# Substitutions in a minibinder against a tyrosine-type recombinase/integrase

The target was a tyrosine-type recombinase/integrase from an uncultured Oscillibacter species, possibly a single domain of it.

Target sequence: RDKQDIDRFLPYLGGYKLTELRPEHFRKLYAELRKQTSQNTGMPLSEYTVEGVHACLCGILSDAMEGGFLNHNPAWRTYKYSGKRKEKLVADEETVQKIIAALENESIKYETYYKLIIATGMRRGECCGLKWSDIDYERKSIHIQRNVVKITGEDIIVKDTKTAAGDRYVYFSPEMESLLKEYYRECVWQADAYEDRQLTADDFVFRKHDSQDPMTPSTFTWRFKLILKKNGLPEKLNVHSLRHSNASLLIANGADVATVAGLLGHSQPSTTLDIYTHAFDKNKKAASEALQRGLDI

Starting binder sequence: EITLKEYIINELENSLFYLDFFIKYKEYFEKNGASMSYEEFFKSQGLSDSDAKDFAENVELFYNYIGDEFFEEFDKYSELLERVKQ

Predicted structure:
């Protein structure tokens, strides 16, 4: 399925720089696809096929956003759903709790990384770019201001965030604080024992073994797949699913749209609003009341 | 900075790079047993000291939990990479 979907969009969109993609490019693609005839049936391509291409593009561009290549998903909301919608792959609260329990069996580096994403909603590359100087234990805050990008065959790229939405603060609980302090002590010990140096505030929180280089985002992507498999958890989940679960849980606990957008670094409020409305579908009365209070309407 | 096509190629190549080292270790182990540590093996295949340690940390999880699906994923990514590069 993914192979067929890529074949359909790559001739039209593949040549655009990721940052040059605009919603009209996707809408034009969908219009062109609707003009085509399936070679298997001789009939026009089904709306289900066009929806599949949109879902594939959304997934790829969300992964690019999480990897630090994009600040937003330009394909989001470019497709009008026509009544039948597939269930989105979102980790519900029960599944998130199982993931949290499974993480306690991992090394403290991996436990800390994934729990940070669950707790704060930061992007995969932003978490890889975190330095100890970004953590303020007095305010219980983390300053998100850079991300890590890896391009095959090239050195790791550390990029400052370019937008006000990307440069933001997130906050952590006493439980997360305890874990960060425990991990910090491990990092201090490892720098002394294996690198014969003192850990400094300018060091990355998540470093390669015996190195000052940050971990690459793909290492955490692959480790997450292994953790899910080891624990019999849904293998279709990914690190992006953890971010989506954070947004959904914030909304379920009464966070307003602007607060969620600020915490997740969404540069377009419509991105956050879509999550907000979907998270409350099951409990429309409570969701509507929370939204109206958050927006003062 | 990169195109959508280049991004897809990059992600596929990163996945294949990761999978290739685990396949090489499985083939080595089947022929030679555990005559080298995981880290020594990955260094012998060209990984830096730090990358070899990172890969060695993950190899036990690979053997314990992935099995033959690993080769299926490798074949899937290899085929998709060929199509995208065309």
């Amino acid at each position: 399925r993914d192979k067929q979907d890529i074949d359909r969009f790559l001739p039209y969109l593949g040549g655009y720089k990721l940052t040059e993609l605009r919603p009209e490019h996707f809408r034009k693609l969908y219009a062109e696809l609707r003009k085509q005839t399936s070679q298997n049936t001789g009939m026009p391509l089904s709306e289900y096929t066009v929806e599949g291409v949109h879902a594939c593009l959304c997934g790829i561009l969300s992964d690019a956003m999480e990897g630090g290549f994009l600040n937003h998903n330009p394909a989001w909301r470019t497709y009008k759903y026509s009544g039948k919608r597939k269930e989105k792959l979102v980790a519900d609260e029960e599944t998130v709790q199982k993931i949290i329990a499974a993480l306690e069996n991992e090394s403290i580096k991996y436990e800390t990384y994934y729990k940070l994403i669950i707790a704060t909603g930061m992007r995969r590359g932003e978490c890889c770019g975190l330095k100890w100087s970004d953590i303020d234990y007095e305010r219980k805050s983390i300053h998100i201001q850079r991300n890590v990008v890896k391009i095959t065959g090239e050195d790791i790229i550390v990029k400052d965030t370019k937008t006000a939405a990307g440069d933001r603060y997130v906050y952590f609980s006493p439980e997360m604080e305890s874990l960060l302090k425990e991990y910090y002590r491990e990092c201090v010990w490892q720098a002394d024992a294996y690198e014969d140096r003192q850990l400094t505030a300018d060091d990355f929180v998540f470093r390669k073994h015996d190195s000052q280089d940050p971990m690459t985002p793909s290492t955490f992507t692959w480790r997450f797949k292994l953790i899910l498999k080891k624990n019999g958890l849904p293998e279709k989940l990914n690190v992006h699913s953890l971010r989506h679960s954070n947004a959904s849980l914030l909304i379920a606990n009464g966070a307003d749209v602007a607060t969620v957008a600020g915490l997740l670094g969404h540069s377009q409020p419509s991105t956050t609003l879509d999550i907000y409305t979907h998270a409350f579908d099951k409990n429309k009365k409570a969701a509507s009341e929370a939204l109206q209070r958050g927006l003062d309407i | 900075e990169i195109t959508l096509k280049e991004y897809i190629i990059n992600e596929l190549e990163n996945s294949l790079f990761y999978l290739d080292f685990f396949i090489k270790y499985k083939e080595y182990f089947e022929k030679n047993g555990a005559s080298m540590s995981y880290e020594e093996f990955f260094k012998s295949q060209g990984l830096s000291d730090s990358d070899a340690k990172d890969f060695a940390e993950n190899v036990e999880l690979f053997y314990n939990y992935i099995g033959d699906e690993f080769f299926e994923e490798f074949d899937k990514y290899s085929e998709l990479l060929e199509r995208v590069k065309q």

All structures and binding outcomes described here were predicted by computation, and none was measured.

## Candidate 1: p.Asn10Thr + p.Glu13His + p.Ser15Phe + p.Tyr65Asp

In the binder's first helix, Asn10 hydrogen-bonded to target Lys150 and Thr152, Glu13 lay against target Thr152, and Ser15 grazed target Trp222. Binder loop residue Tyr65 rested on target Lys229 and Lys230.

The candidate scored below the starting design, which remained the running best. It could not be placed reliably on the target, although one possibility is that threonine was too short to reproduce asparagine's hydrogen bonds.

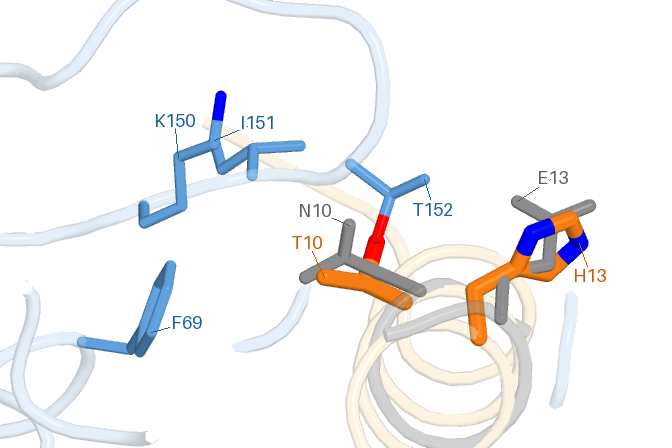
Binder p.Asn10Thr + p.Glu13His is shown with old side chains in gray, new ones in orange, and target Phe69, Lys150, Ile151 and Thr152 in blue. Dashes in these pictures mark polar contacts in a single prediction; the discussion ignores those that don't recur across predictions.

## Candidate 2: p.Ile2Ala + p.Tyr18Ile + p.Glu57Leu

Near the binder's amino terminus, Ile2 touched target Leu18 and Phe69. Binder Tyr18, in helix 1, met target Trp222, while Glu57, in helix 3, contacted target Tyr110 and hydrogen-bonded to His209.

Predicted binding was reduced, and no dependable arrangement emerged. Alanine may have left the hydrophobic patch underfilled, and leucine could not supply glutamate's hydrogen bond.

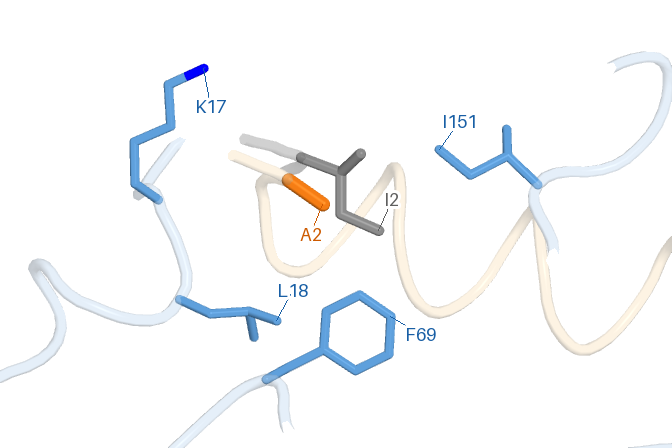
Binder p.Ile2Ala is shown beside target Lys17, Leu18, Phe69 and Ile151.

## Candidate 3: p.Leu4Met + p.Tyr7Arg + p.Asn10Asp + p.Tyr65Trp

Binder Leu4 and Tyr7, in helix 1, covered a hydrophobic target patch including Phe9, Leu18, Ile60 and Phe69. Binder Asn10 bonded to target Lys150 and Thr152, and Tyr65 lay along target Lys229 and Lys230.

This was a far poorer predicted binder, with uncertain placement. Putting a charged arginine among nonpolar side chains was plausibly costly, but its effect was not isolated.

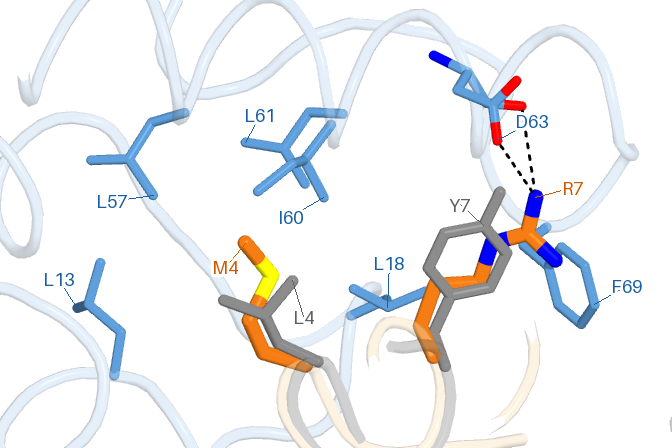
Binder p.Leu4Met + p.Tyr7Arg appears among target Leu13, Leu18, Ile60 and Phe69.

## Candidate 4: p.Asp51Glu + p.Leu61Tyr

Binder Asp51, in helix 3, formed a salt bridge with target Lys208. Binder loop residue Leu61 contacted target Arg223, Leu226 and Lys230.

Predicted binding was essentially unchanged, and the starting design was retained. Glu51 only brushed target Lys208, as Tyr61 did target Arg223. Binder Tyr18 gained hydrogen bonds to target Thr216 and Thr219, perhaps offsetting those losses.

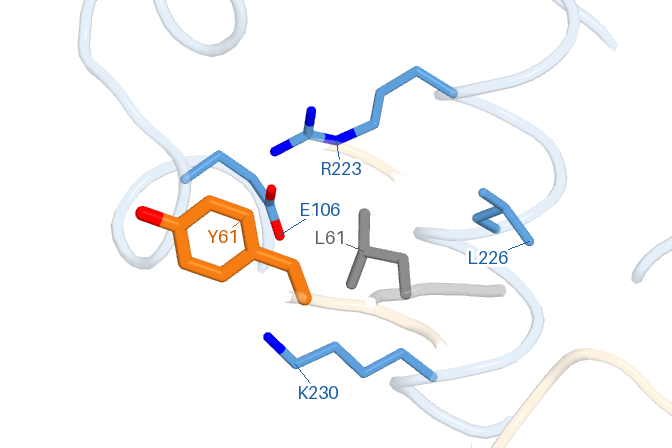
Target Glu106, Arg223, Leu226 and Lys230 are drawn around binder p.Leu61Tyr.

## Candidate 5: p.Ile2Val + p.Glu57Arg

Binder Ile2 paired its backbone with target Leu18 and touched Phe69, while binder Glu57 engaged target Tyr110 and His209.

The pair scored below the running best and gave no trustworthy contacts. Valine's smaller surface or the charge reversal at position 57 could have been responsible.

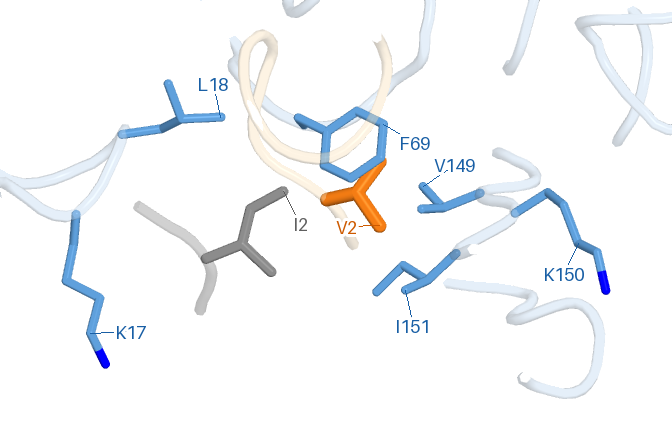
Binder p.Ile2Val is overlaid on the earlier design's pose, near target Leu18, Phe69 and Ile151.

## Candidate 6: p.Leu4Phe + p.Lys53Glu + p.Phe62Tyr

Binder Leu4 nestled among target Phe9, Leu13 and Leu18. In helix 3, binder Lys53 formed a salt bridge with target Asp210, and loop residue Phe62 skimmed target Leu226.

Predicted binding was weaker, and the complex was poorly defined. Phenylalanine may have crowded the leucine site, while glutamate would be expected to repel target Asp210.

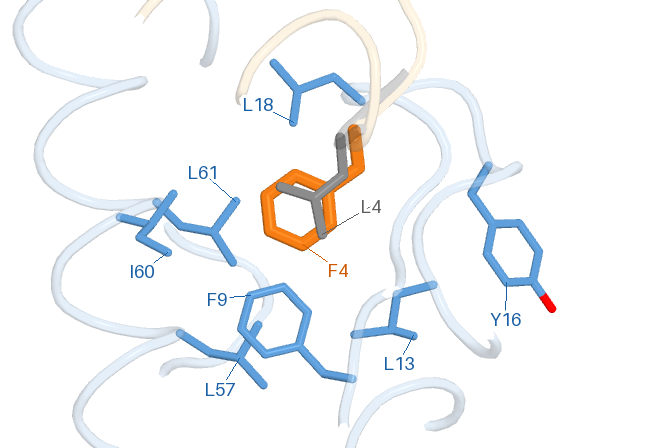
Binder p.Leu4Phe is shown with target Phe9, Leu13, Leu18 and Ile60.

## Candidate 7: p.Ser50Asp + p.Asn58Gln + p.Arg83Val + p.Val84Leu

In binder helix 3, Ser50 lightly touched the target loop around His209, and Asn58 hydrogen-bonded to target Arg223. In helix 4, Arg83 paired with target Asp7, and Val84 met target Leu10.

The candidate scored far below the running best. Without a reliable model the cause stayed open, though valine could not preserve the salt bridge to target Asp7.

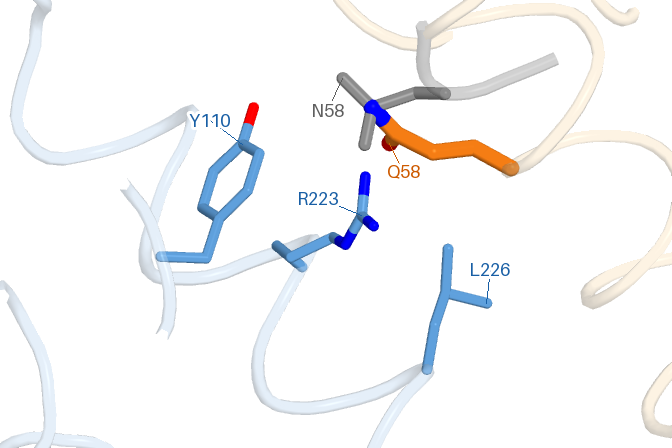
Binder p.Asn58Gln appears beside target Tyr110, Arg223 and Leu226.

## Candidate 8: p.Leu4Met + p.Leu19Arg + p.Asp54Val

Binder Leu4 occupied the patch around target Phe9, and Leu19, further along helix 1, leaned on target Trp222. Binder Asp54, in helix 3, hydrogen-bonded to both backbone and side chain of target His209.

Together these substitutions were expected to hurt binding. Their contacts could not be established, but valine lacks the carboxylate that had made those bonds.

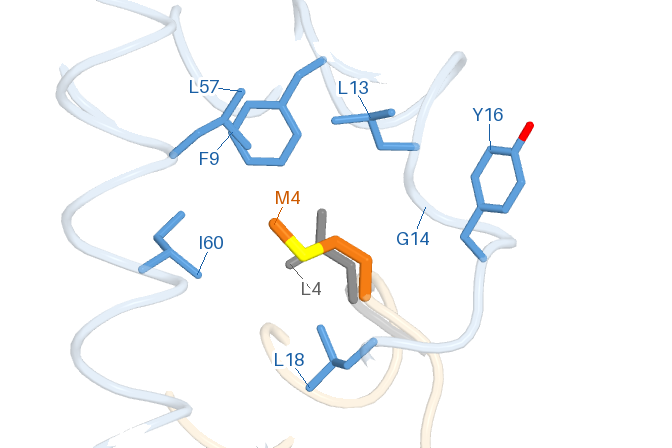
Target Phe9, Leu13, Tyr16 and Leu18 are drawn around binder p.Leu4Met.

## Candidate 9: p.Asn58Leu + p.Tyr77Lys

Binder Asn58 hydrogen-bonded to target Arg223, and Tyr77, in helix 4, lay against target Trp222.

Predicted binding was greatly improved, and this candidate became the running best. Leu58 settled against target Arg223 and Leu226, whereas Lys77 made no lasting contact. Binder Tyr18 gained hydrogen bonds to target Thr216 and the Thr219 backbone, while binder Leu61 left target Arg223 and Leu226. Leucine probably suited the nonpolar surface formed by a leucine and an arginine's aliphatic stem, although neither substitution was tested alone.

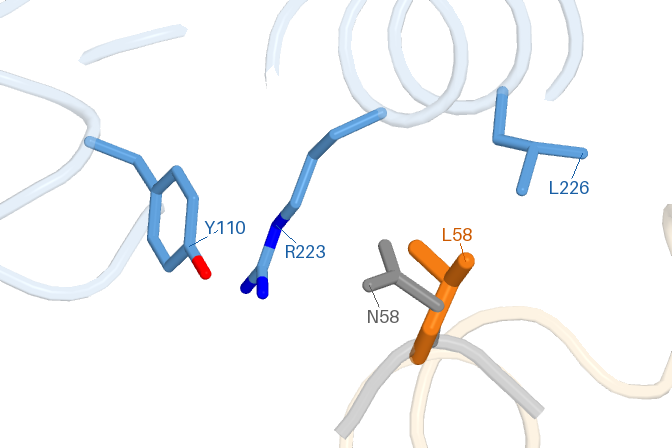
Binder p.Asn58Leu is shown with target Tyr110, Arg223 and Leu226.

## Candidate 10: p.Tyr18His + p.Leu58Val

Binder Tyr18 now bonded to target Thr216 and Thr219 and touched Ser218 and Trp222. Binder Leu58 contacted target Arg223 and Leu226.

The result was a poorer predicted binder than candidate 9. His18 kept the ring contacts but exchanged both threonine hydrogen-bond partners for target Ser218, and Val58 scarcely reached leucine's partners. Both replacements may have been too short.

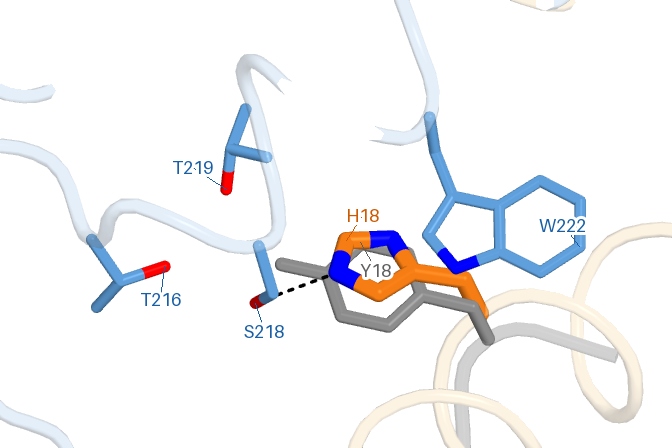
Binder p.Tyr18His appears beside target Thr216, Ser218, Thr219 and Trp222.

## Candidate 11: p.Lys5Asn + p.Tyr65Lys + p.Glu73Met

Binder Lys5, in helix 1, touched target Leu10 and Gly14. Binder Tyr65 rested on target Lys229 and Lys230, and Glu73, in helix 4, formed a salt bridge with target Lys225.

Predicted binding was much weaker, with no credible placement. Adding a positive charge and removing a negative one probably suited this lysine-rich target helix poorly.

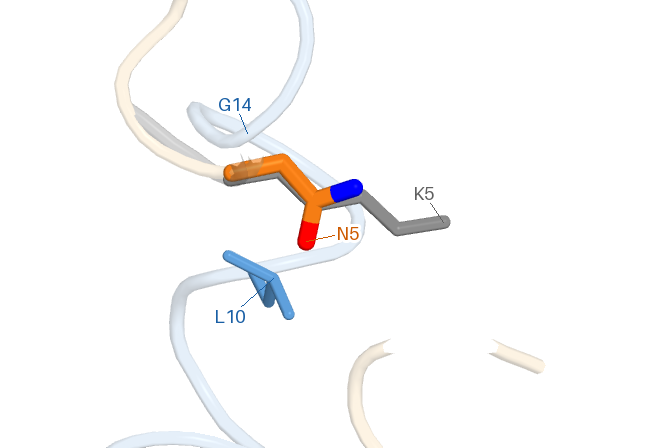
Binder p.Lys5Asn is shown next to target Leu10 and Gly14.

## Candidate 12: p.Ile8Leu + p.Phe62Ile + p.Leu80Tyr + p.Val84Leu

Binder Ile8, in helix 1, met target Phe9 and Ile60, while binder Phe62 now contacted target Arg223, Leu226, Ile227 and Lys230. In binder helix 4, Leu80 touched target Lys3 and Ile6, and Val84 touched target Leu10.

This combination scored far below the running best. Leu8 kept the same partners and Tyr80 added a hydrogen bond to target Asp7, but Ile62 retained only target Leu226 and Leu84 hardly met target Leu10. Binder Tyr18 also lost hydrogen bonds, suggesting a loosened fit at several sites.

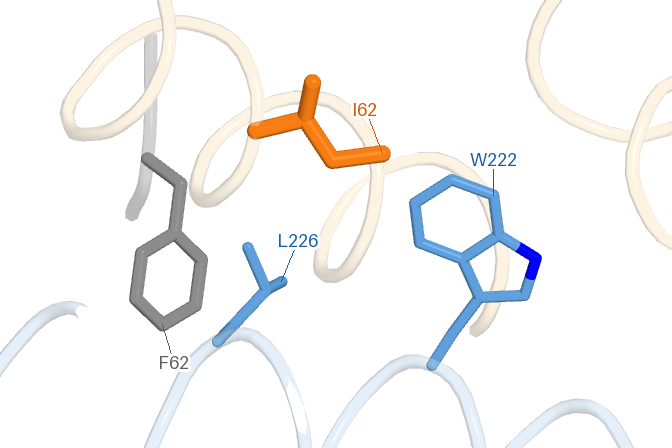
Binder p.Phe62Ile is shown near target Trp222 and Leu226, with the old binder overlaid on the new pose.

## Candidate 13: p.Glu1Asp + p.Glu79Pro

The backbone of binder Glu1 hydrogen-bonded to target Lys17, and Glu79, in helix 4, formed a salt bridge with target Lys3.

Predicted binding was sharply reduced. Asp1 touched target Lys17 and bonded to Thr19, but Pro79 had no stable partner, and binder Glu57 lost a salt bridge to target Arg223. Besides removing a charge, proline may have distorted the helix, since it cannot donate a backbone hydrogen bond.

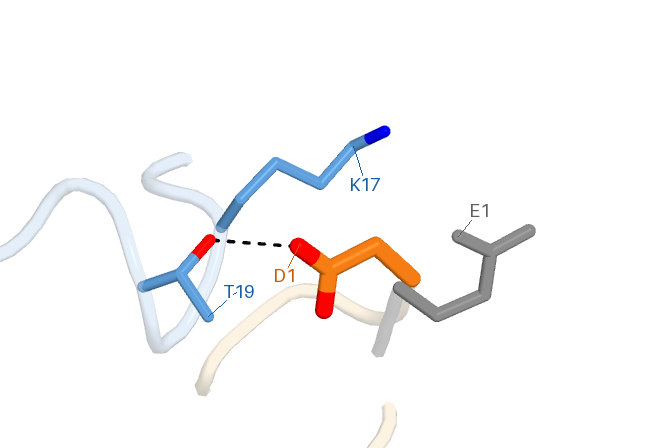
Target Lys17 and Thr19 are drawn beside binder p.Glu1Asp.

## Candidate 14: p.Thr3Ser + p.Met36Ile + p.Glu69Asp + p.Arg83Lys

Among the binder's loop residues, Thr3 lay along target Gly15, Tyr16 and Lys17, and Met36 had no persistent target contact. In helix 4, Glu69 and Arg83 formed salt bridges with target Lys229 and Asp7, respectively.

The candidate scored above candidate 9 and became the running best. Ser3 hydrogen-bonded to the backbone of target Gly14, and Ile36 remained unengaged. Both salt bridges survived, although Asp69 lay near the like charge of target Glu235. The serine bond may have helped, but binder Tyr18 lost its bond to target Thr216, so the contacts explained the gain only partly.

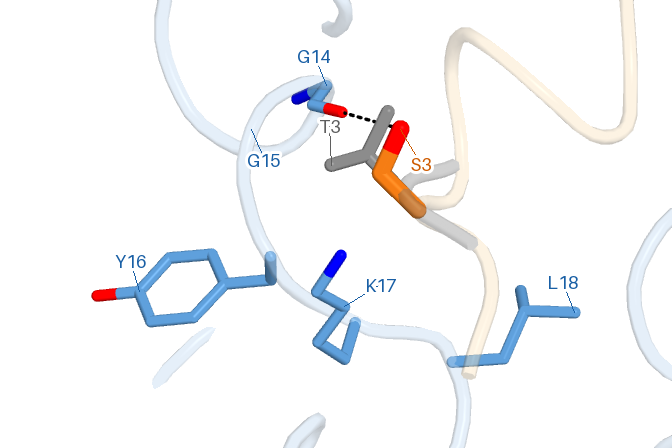
Binder p.Thr3Ser appears alongside target Gly14, Gly15, Tyr16 and Lys17.

## Candidate 15: p.Glu1Gln + p.Tyr18Phe + p.Glu57Tyr

In the running best, Glu1 and Glu57 formed salt bridges with target Lys159 and Arg223, respectively. Binder Tyr18 hydrogen-bonded to the backbone and side chain of target Thr219.

These substitutions were expected to hurt binding substantially. The binder's position was unresolved, but losing both carboxylates and the hydroxyl at position 18 was a plausible cause.

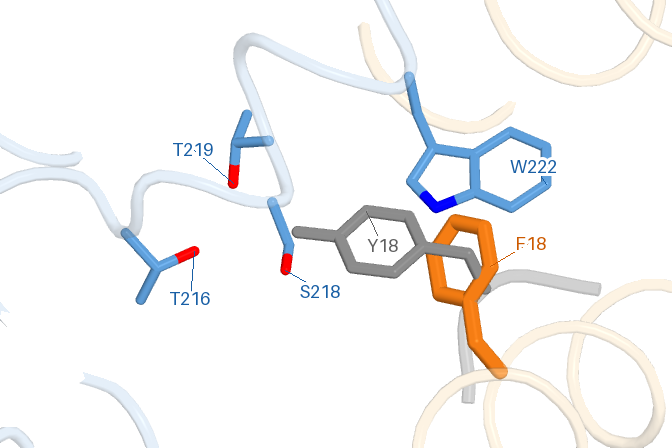
Binder p.Tyr18Phe is overlaid on the earlier design's pose, beside target Thr216, Ser218, Thr219 and Trp222.

## Candidate 16: p.Tyr18Phe + p.Lys83Tyr

Binder Tyr18 lay against target Ser218, Thr219 and Trp222 while bonding to Thr219. Binder Lys83 paired with target Asp7.

The candidate was a much poorer predicted binder. Phe18 preserved the packing without the hydrogen bonds, and Tyr83 replaced the salt bridge with a hydrogen bond. Because both kept their neighbors, the lost polar interactions probably mattered, though their shares could not be separated.

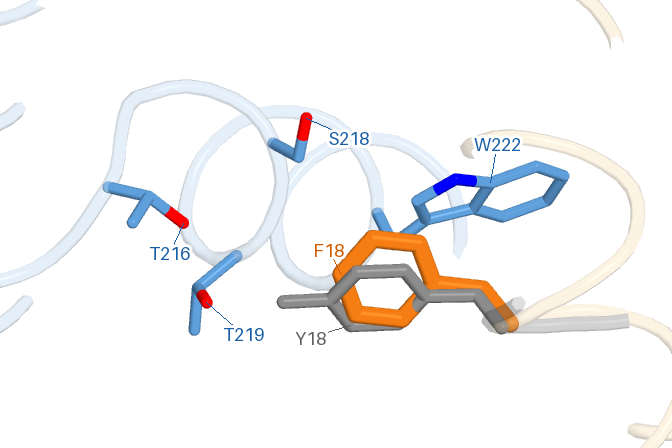
Binder p.Tyr18Phe is shown with target Thr216, Ser218, Thr219 and Trp222.

## Candidate 17: p.Ser15Ala + p.Phe21Gln + p.Phe62Ser

In binder helix 1, Ser15 grazed target Trp222 and Phe21 had no consistent partner. Binder Phe62 spread across target Arg223, Leu226, Ile227 and Lys230.

Predicted binding was stronger, making this the running best. Ser62 hydrogen-bonded to target Arg223 and still touched Leu226, while Ala15 and Gln21 gained no contacts. Elsewhere, binder Asn14 and Ser50 bonded to target Ser218 and His209, respectively, and binder Phe22 reached target Leu226, although binder Glu57 lost its salt bridge to target Arg223. A small polar loop residue may have let its neighbors settle closer, but no substitution could be credited alone.

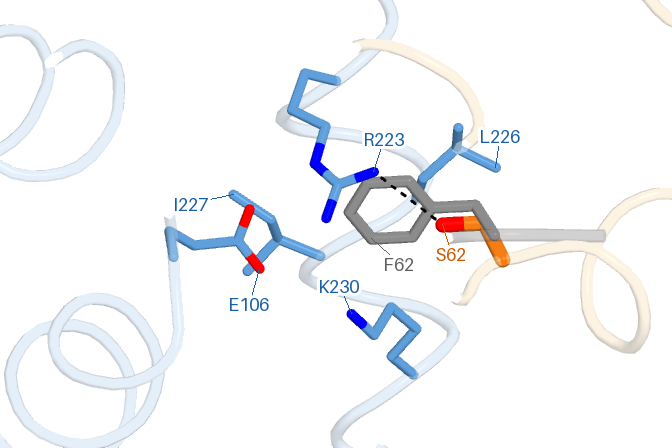
Binder p.Phe62Ser appears among target Arg223, Leu226, Ile227 and Lys230.

## The final design

Candidate 17 was the best overall and a far better predicted binder than the starting design. It carried the substitutions of candidates 9, 14 and 17, and its interface was modelled with confidence.

Final binder sequence: EISLKEYIINELENALFYLDQFIKYKEYFEKNGASISYEEFFKSQGLSDSDAKDFAELVELSYNYIGDDFFEEFDKKSELLEKVKQ

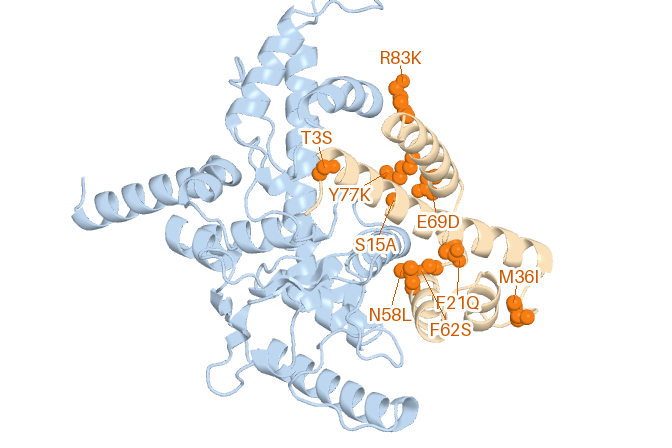
The whole final complex is shown with the target in pale blue, the binder in pale orange, and side chains that differ from the start as orange spheres.

## What the target wants from a binder

Because substitutions always came in groups, preferences at single positions remained inferences.

The predictions favored hydrophobic side chains at binder Ile2, Leu4, Tyr7 and Ile8, covering target Phe9, Leu18, Ile60 and Phe69, with binder Asn10 hydrogen-bonding to the target loop at Thr152. Around target Thr219, Trp222 and Arg223, they favored tyrosine at binder position 18 for both ring and hydroxyl, and leucine at 58 for nonpolar reach. Position 62 accommodated a small, hydrogen-bonding serine, while binder Leu19, Phe22 and Phe70 lined target Trp222.

Complementary charges completed the favored interface. Acidic binder residues 51, 57, 69, 73 and 79 met target Lys208, Lys109, Lys229, Lys225 and Lys3, respectively, and basic residues 53 and 83 met target Asp210 and Asp7. Binder Asp54 supplied hydrogen bonds to target His209.

The predictions disfavored combinations that shortened binder Ile2, replaced Leu4 or Tyr18, put charge at positions 7, 19 or 65, removed these complementary charges, or introduced proline into helix 4.